The surface this binder covers is made mostly of β-strands. It offers exposed backbone for pairing, a hydrophobic patch rich in phenylalanine, and several charged side chains. It belongs to a Nocardia protein of peptidase inhibitor family I36, and the 77-residue minibinder meets it with three strands and a helix.

Target sequence: MRNALIYTRALTALVATTTAFAAGSGATTAPAYASPPAAFVAAKSCGFEFTYSRPSVYPPQIKGNGVAQCDAPPEEHFLTLSLEYKQGGQWVTAAYINDSGIPPGPPNSRSYEVSAACYAGTWRVSMSVTGRLQGIPFVFSDYSGTREISTSQCPSR

Starting binder: MEEKEVRKKIRAFFGGPGGKELVLIVDYIYENEVNFEAIVIIDFDPEKSAEEYLRETREAMEEVLRLFREFLRRRNQ

Here is the predicted structure of the unmutated complex.
């Protein structure tokens, strides 16, 4: 695949405090970061955050959670949030929700929750969104980390 | 810092450096501060289906996760 470019930066690599420039000493500040072009910074966006890094276990239920915000109200926002488990090397959907509500802007957010009956195995949360913001379509999908659930926590399927 | 203690936030917009790219900004947040950020840029193709874009964003997120895990490994040494 050649249709994606990925830029990364570490944002916690700060040099310890230093900054007495009055004596002419060199001070070292935060490491150089690759910044997005100005067009990225000015553009309105819609975002999604998994509430937790992986599915939450509340026997007899397992849950997935997330929140969405949009800097400006999109014309359309279609979100799917799913709980999936691994079976035979493949991910199988146990439960899902679809939502077409318009997420608000900061500091508010729209919250989502999906629940399924809990069984032992490997689980994850999956999301997808399709929408249109300021006349332009957008789309993305992602998944949370996995959680291994033992037979001591939930029954075998 | 453990992966399970880190939240992931994704923001998406269309615009990019060429004006017609899907852009995802992926922040990994520890103790309410962004610790690692990835910017994913996917070319716009009007003949590509939404399903193809969803697949491509998932593939990009898998690569971002791999890069984030490398960052964690180096930080935790």

All structures and binding outcomes here are computed, not measured. Each variant is compared with the baseline, the best design so far, which begins as the starting binder.

## Position 3

Changing glutamate 3 to threonine likely makes the binder neither tighter nor looser than the baseline. Glu3 sits in a loop and only grazes the target's Ser53, while Thr3 has no steady partner. Neighbouring Lys4 loses its backbone hydrogen bond to that serine at no evident cost. The baseline stays.

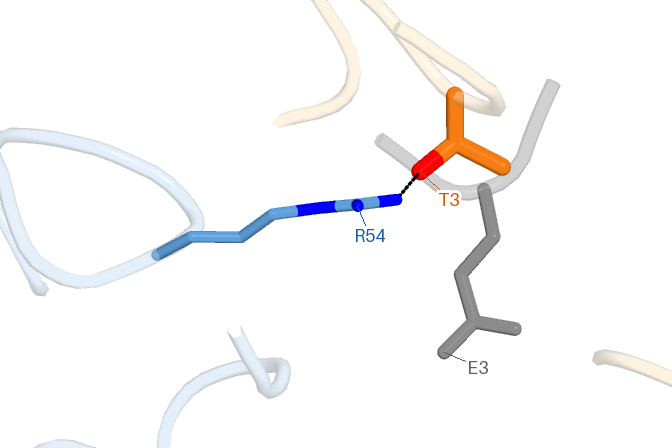
Glutamate 3 to threonine near target Arg54, with the old side chain in gray, the new one in orange and target residues in blue. Dashes in these pictures mark polar contacts in a single prediction; the discussion ignores those that don't recur across predictions.

## Position 24

With leucine 24 changed to arginine, the binder likely ranks far below the baseline. Leu24, on the second strand, rests against the target's Phe140, whereas the arginine variant cannot be placed reliably on the target. Burying a charge in this hydrophobic patch is the probable problem, and leucine stays.

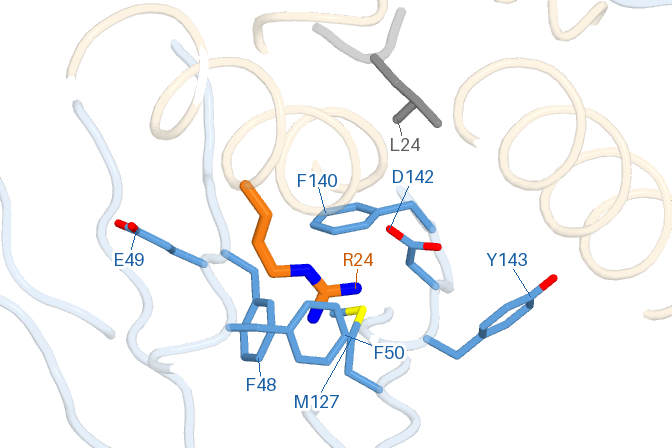
Leucine 24 to arginine, overlaid on the earlier design's pose, near target Phe48, Phe140 and Asp142.

## Position 61

Swapping methionine 61 to tyrosine is predicted to leave a much weaker binder. Met61 reaches from the helix to the target's Asp142, and with tyrosine no dependable binding arrangement emerges. A rigid ring may not fit where a flexible chain does. Methionine is retained.

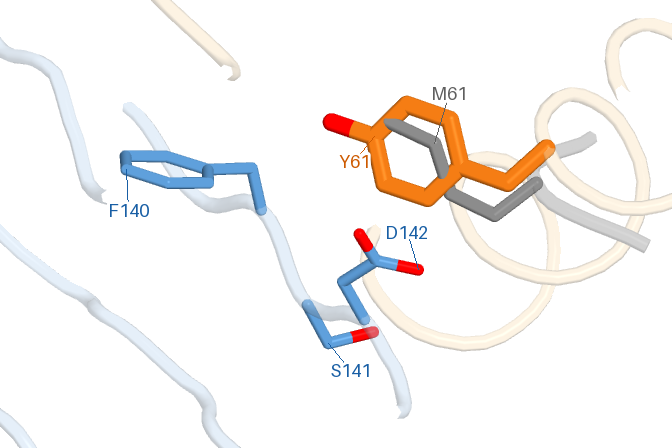
Methionine 61 to tyrosine, with target Phe140, Ser141 and Asp142.

## Positions 14 and 40

Together, phenylalanine 14 to tyrosine and valine 40 to tyrosine seem binding-neutral in the prediction. Either ring at position 14, on the first strand, lies against the target's Ile136. On the third strand, Tyr40 packs against target Ala4 and Ile6, which valine only brushes, but the binder's Ile42 and Leu22 lose packing. Gains and losses may cancel, and neither change is kept.

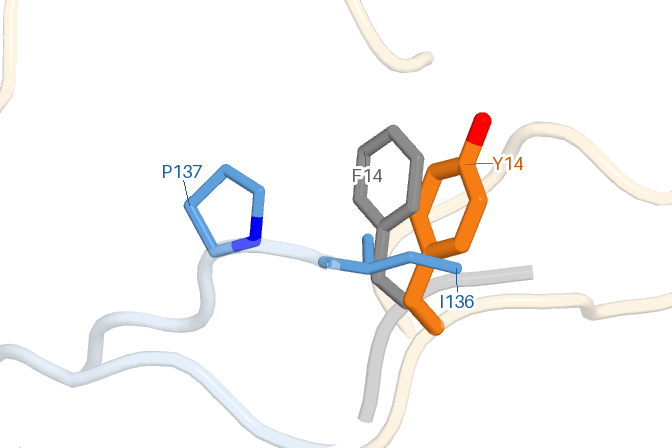
Phenylalanine 14 to tyrosine, with target Ile136 and Pro137.

## Position 35

Versus the baseline, the variant changing asparagine 35 to isoleucine is predicted to bind far better. Both residues pair their third-strand backbone with the target's Leu11, and the only new contact is elsewhere, between binder Arg7 and target Ser53. The contacts therefore explain little. Because β-branched residues favor extended backbones, isoleucine may steady the strand for pairing. This variant becomes the baseline.

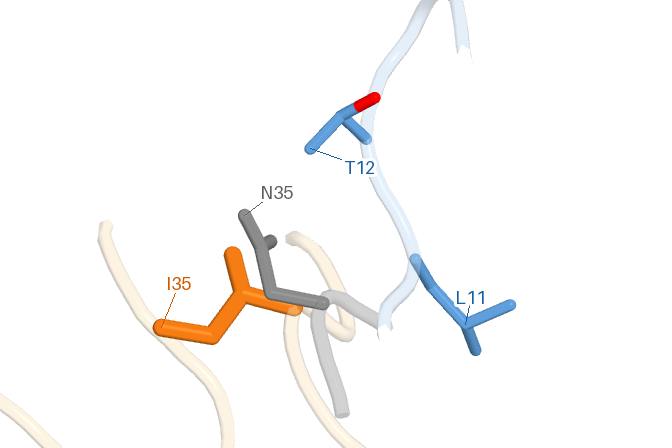
Asparagine 35 to isoleucine, with target Leu11 and Thr12.

## Position 7

Changing arginine 7 to tyrosine likely makes the binder much looser than the baseline. Arg7, on the first strand, forms a salt bridge with the target's Glu49 and leans on its Ser53. Tyrosine keeps the serine contact and adds target Tyr52, but that packing apparently cannot replace the charge pair. Arginine stays.

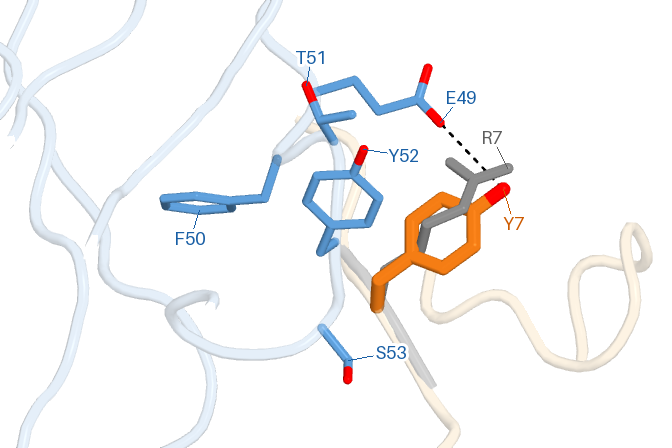
Arginine 7 to tyrosine, with target Glu49, Tyr52 and Ser53.

## Position 4

With lysine 4 changed to glutamine, the binder likely ranks alongside the baseline. Either loop residue makes a backbone hydrogen bond to the target's Ser53 and rests against its Arg54, so the positive charge seems dispensable. The baseline is unchanged.

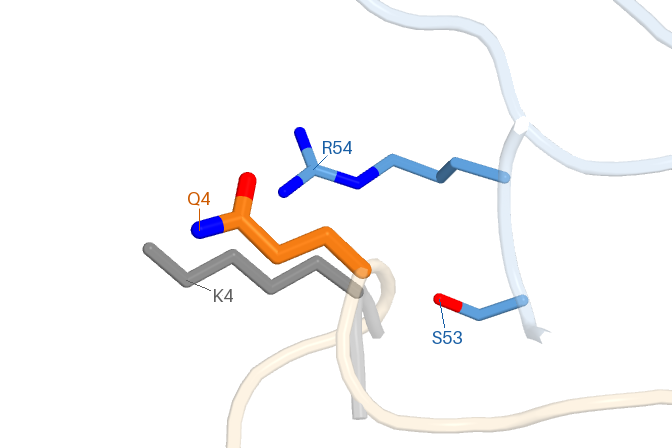
Lysine 4 to glutamine, with target Ser53 and Arg54.

## Position 53

Swapping tyrosine 53 to asparagine is expected to leave an equally good binder. Tyr53, on the binder's helix, lies against the target's Val139, which the shorter asparagine hardly reaches. That contact may matter little, or new packing by binder Lys8 and Glu59 may compensate. The change is not carried forward.

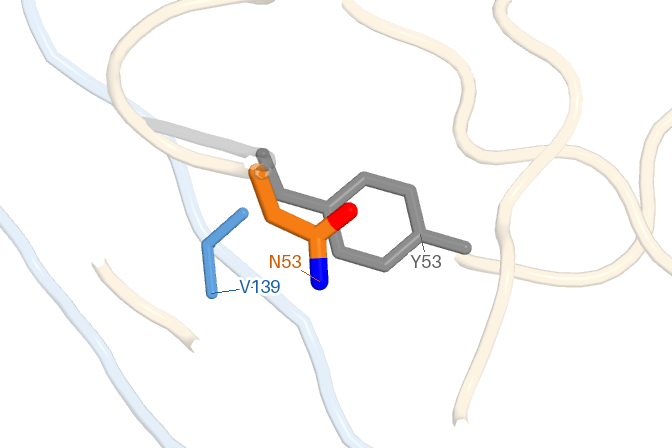
Tyrosine 53 to asparagine, with target Val139.

## Position 36

Changing phenylalanine 36 to asparagine seems to hurt predicted binding badly. Phe36, on the third strand, packs against the target's Thr8. Asparagine trades this for a hydrogen bond to the backbone of target Arg9, while binder Arg58 ends up near the like-charged target Arg124. One hydrogen bond probably cannot repay the lost hydrophobic packing, and phenylalanine stays.

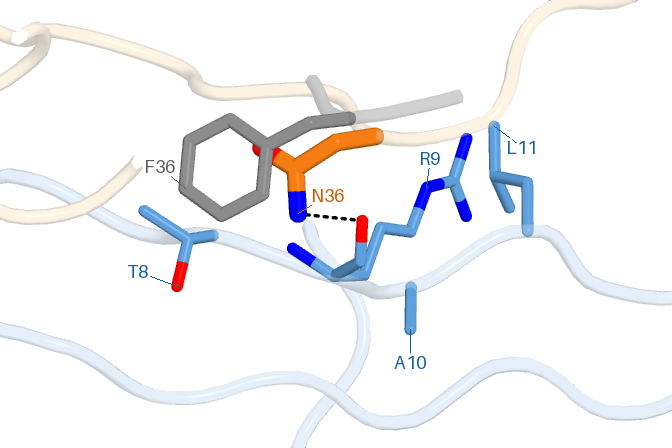
Phenylalanine 36 to asparagine, with target Thr8 through Leu11.

## Positions 35 and 39

Versus the baseline, the combination of isoleucine 35 to lysine and isoleucine 39 to tyrosine is predicted to bind worse. Both third-strand positions keep their backbone pairing, and Tyr39 adds packing against target Tyr7 and Phe40 plus a hydrogen bond to target Arg9. Losing two β-branched residues may outweigh these gains, though neither change is tested alone. Both isoleucines remain.

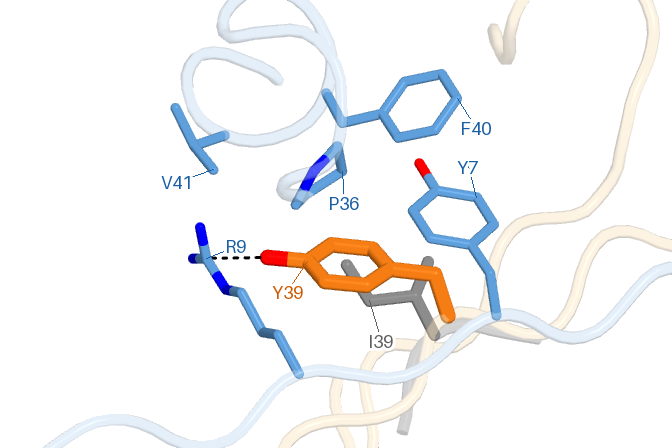
Isoleucine 39 to tyrosine, with target Tyr7, Arg9, Pro36 and Phe40.

## Positions 8 and 11

Changing lysine 8 to arginine and arginine 11 to lysine likely makes the binder much looser. Both first-strand changes preserve charge. Arg8 keeps the salt bridge to target Asp142 but loses backbone pairing with target Phe50, while position 11 only skims the target either way. Disturbed pairing is a plausible cause, although the two effects cannot be separated. Neither change is kept.

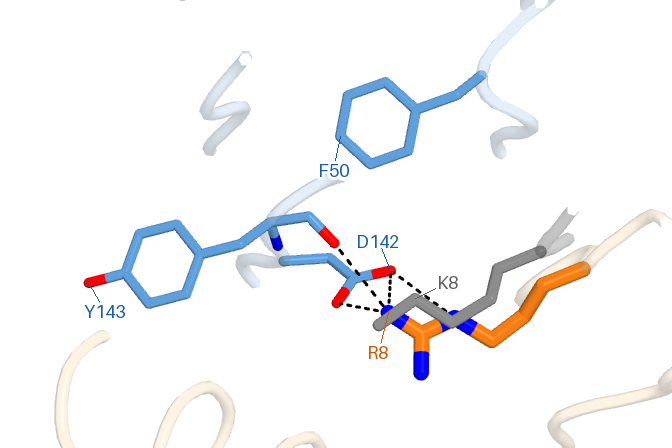
Lysine 8 to arginine, with target Phe50, Asp142 and Tyr143.

## Position 37

With glutamate 37 changed to proline, the binder likely ranks below the baseline. Glu37, on the third strand, holds the target's Arg9 through backbone pairing, packing and a salt bridge. Proline makes no lasting contact, presumably because it has neither a backbone amide hydrogen nor a charge. Glutamate stays.

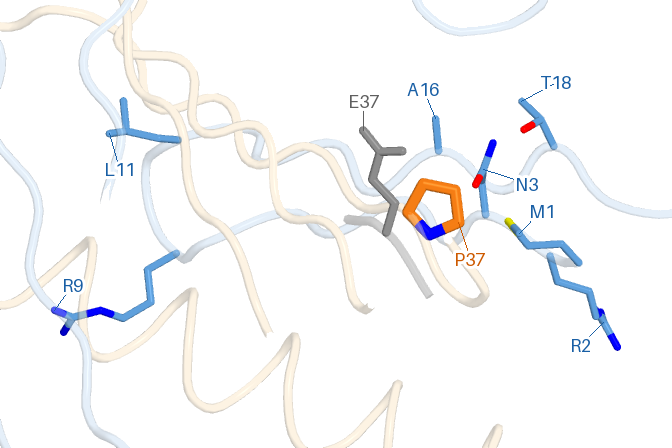
Glutamate 37 to proline, with target residues including Arg9 and Leu11.

## Position 55

Swapping arginine 55 to tryptophan is predicted to leave binding as strong as before. Neither residue at this helix position touches the target consistently, so the large ring appears to have nothing to grip. The baseline stands.

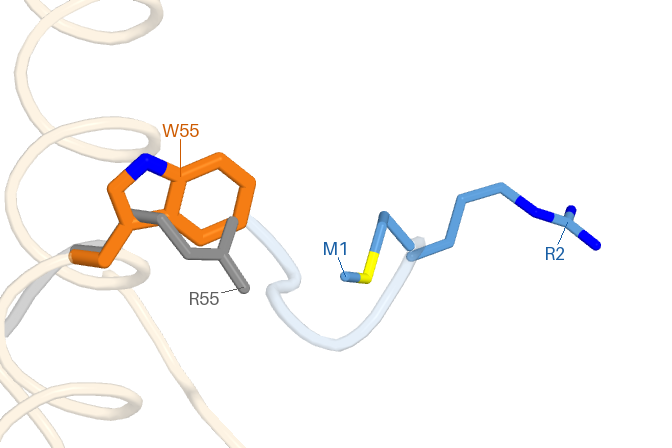
Arginine 55 to tryptophan, with target Met1 and Arg2.

## Position 14

Changing phenylalanine 14 to proline seems to help predicted binding. Phenylalanine, like the earlier tyrosine, packs only against the target's Ile136. Proline reaches target Leu133 and Phe138 as well, and binder Ile25 gains contact with target Phe40. The compact ring probably nests in this hydrophobic cluster better than an aromatic one. Pro14 joins Ile35 in the baseline.

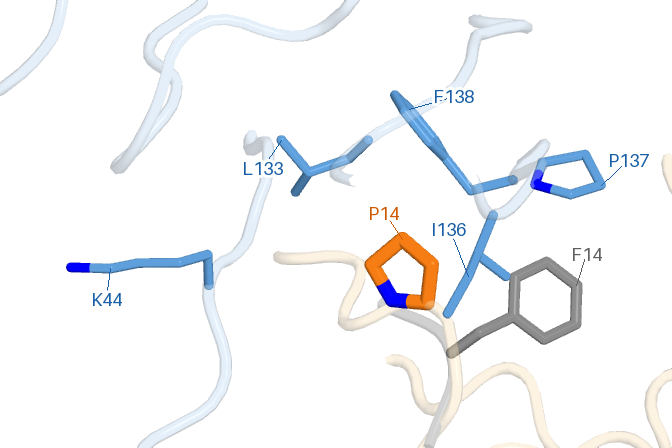
Phenylalanine 14 to proline, with target Leu133, Ile136 and Phe138.

## Position 43

Versus the baseline, the variant changing aspartate 43 to proline is expected to bind equally well. Asp43, at the end of the third strand, has no steady target contact, and proline merely brushes the target's Asn3. With no pairing to the target to break, proline seems tolerated, but it is not adopted.

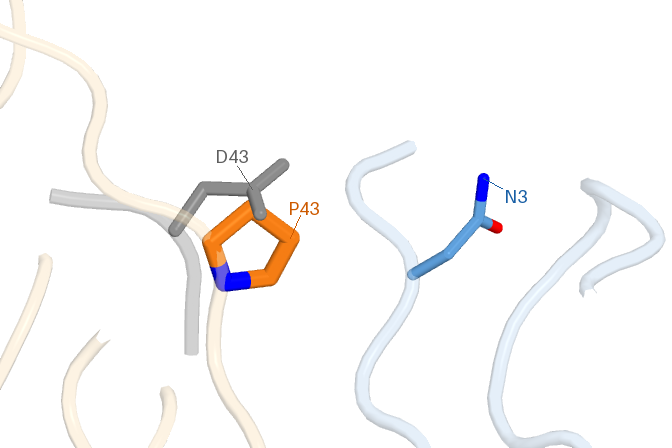
Aspartate 43 to proline, with target Asn3.

## Positions 44 and 53

Changing phenylalanine 44 to methionine and tyrosine 53 to histidine likely makes the binder tighter than the baseline. Phe44, in a loop, packs against target Pro137, and Tyr53, on the helix, against target Val139. Both replacements touch these partners only lightly, so the contacts do not explain the gain, and neither change can be credited alone. Both are carried forward.

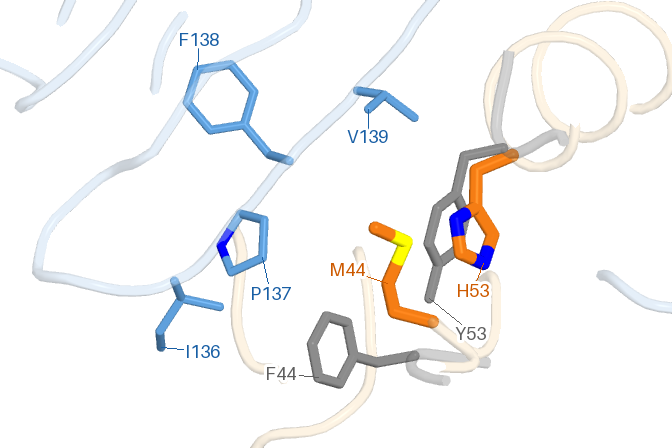
Phenylalanine 44 to methionine and tyrosine 53 to histidine, with target Ile136 through Val139.

## What the target wants

The best design overall carries Pro14, Ile35, Met44 and His53. It is predicted to bind far better than the start, and its interface is modelled with confidence.

Final binder: MEEKEVRKKIRAFPGGPGGKELVLIVDYIYENEVIFEAIVIIDMDPEKSAEEHLRETREAMEEVLRLFREFLRRRNQ

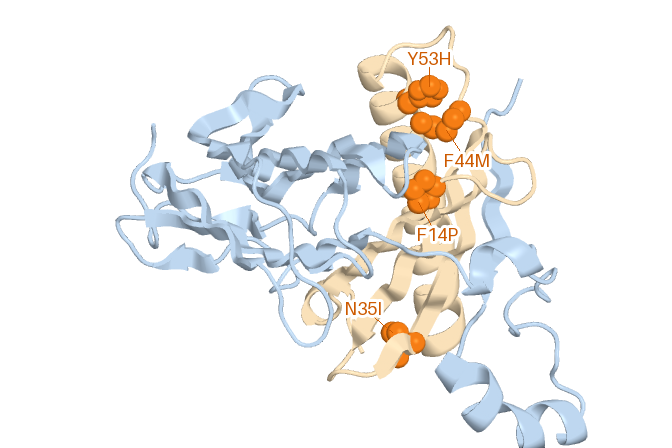
The whole final complex, with the target in pale blue, the binder in pale orange and the side chains that differ from the start as orange spheres.

The predictions favor a binder that pairs backbones along two strands. Binder positions 8, 10 and 12 meet target Phe50, Phe48 and Cys46, while positions 35, 37, 39 and 41 meet target Leu11, Arg9, Tyr7 and Leu5. Strand-forming isoleucine is preferred at 35. Complementary charges accompany this pairing, with binder Arg7, Lys8 and Glu37 facing target Glu49, Asp142 and Arg9.

They also favor hydrophobic side chains of suitable shape: leucine at 24 against target Phe140, phenylalanine at 36 against target Thr8, flexible methionine at 61, and compact proline at 14 among target Leu133, Ile136 and Phe138. The binder's Met44 and His53 are favored as a pair, while positions 3, 4, 43 and 55 tolerate the changes tried.

The predictions argue against putting charge in the hydrophobic patch, placing a bulky ring at 61, removing the charge at 7 or the ring at 36, and using proline where the backbone pairs with the target. Even changes that preserve charge or add contacts can lower predicted binding when they fall on the paired strands.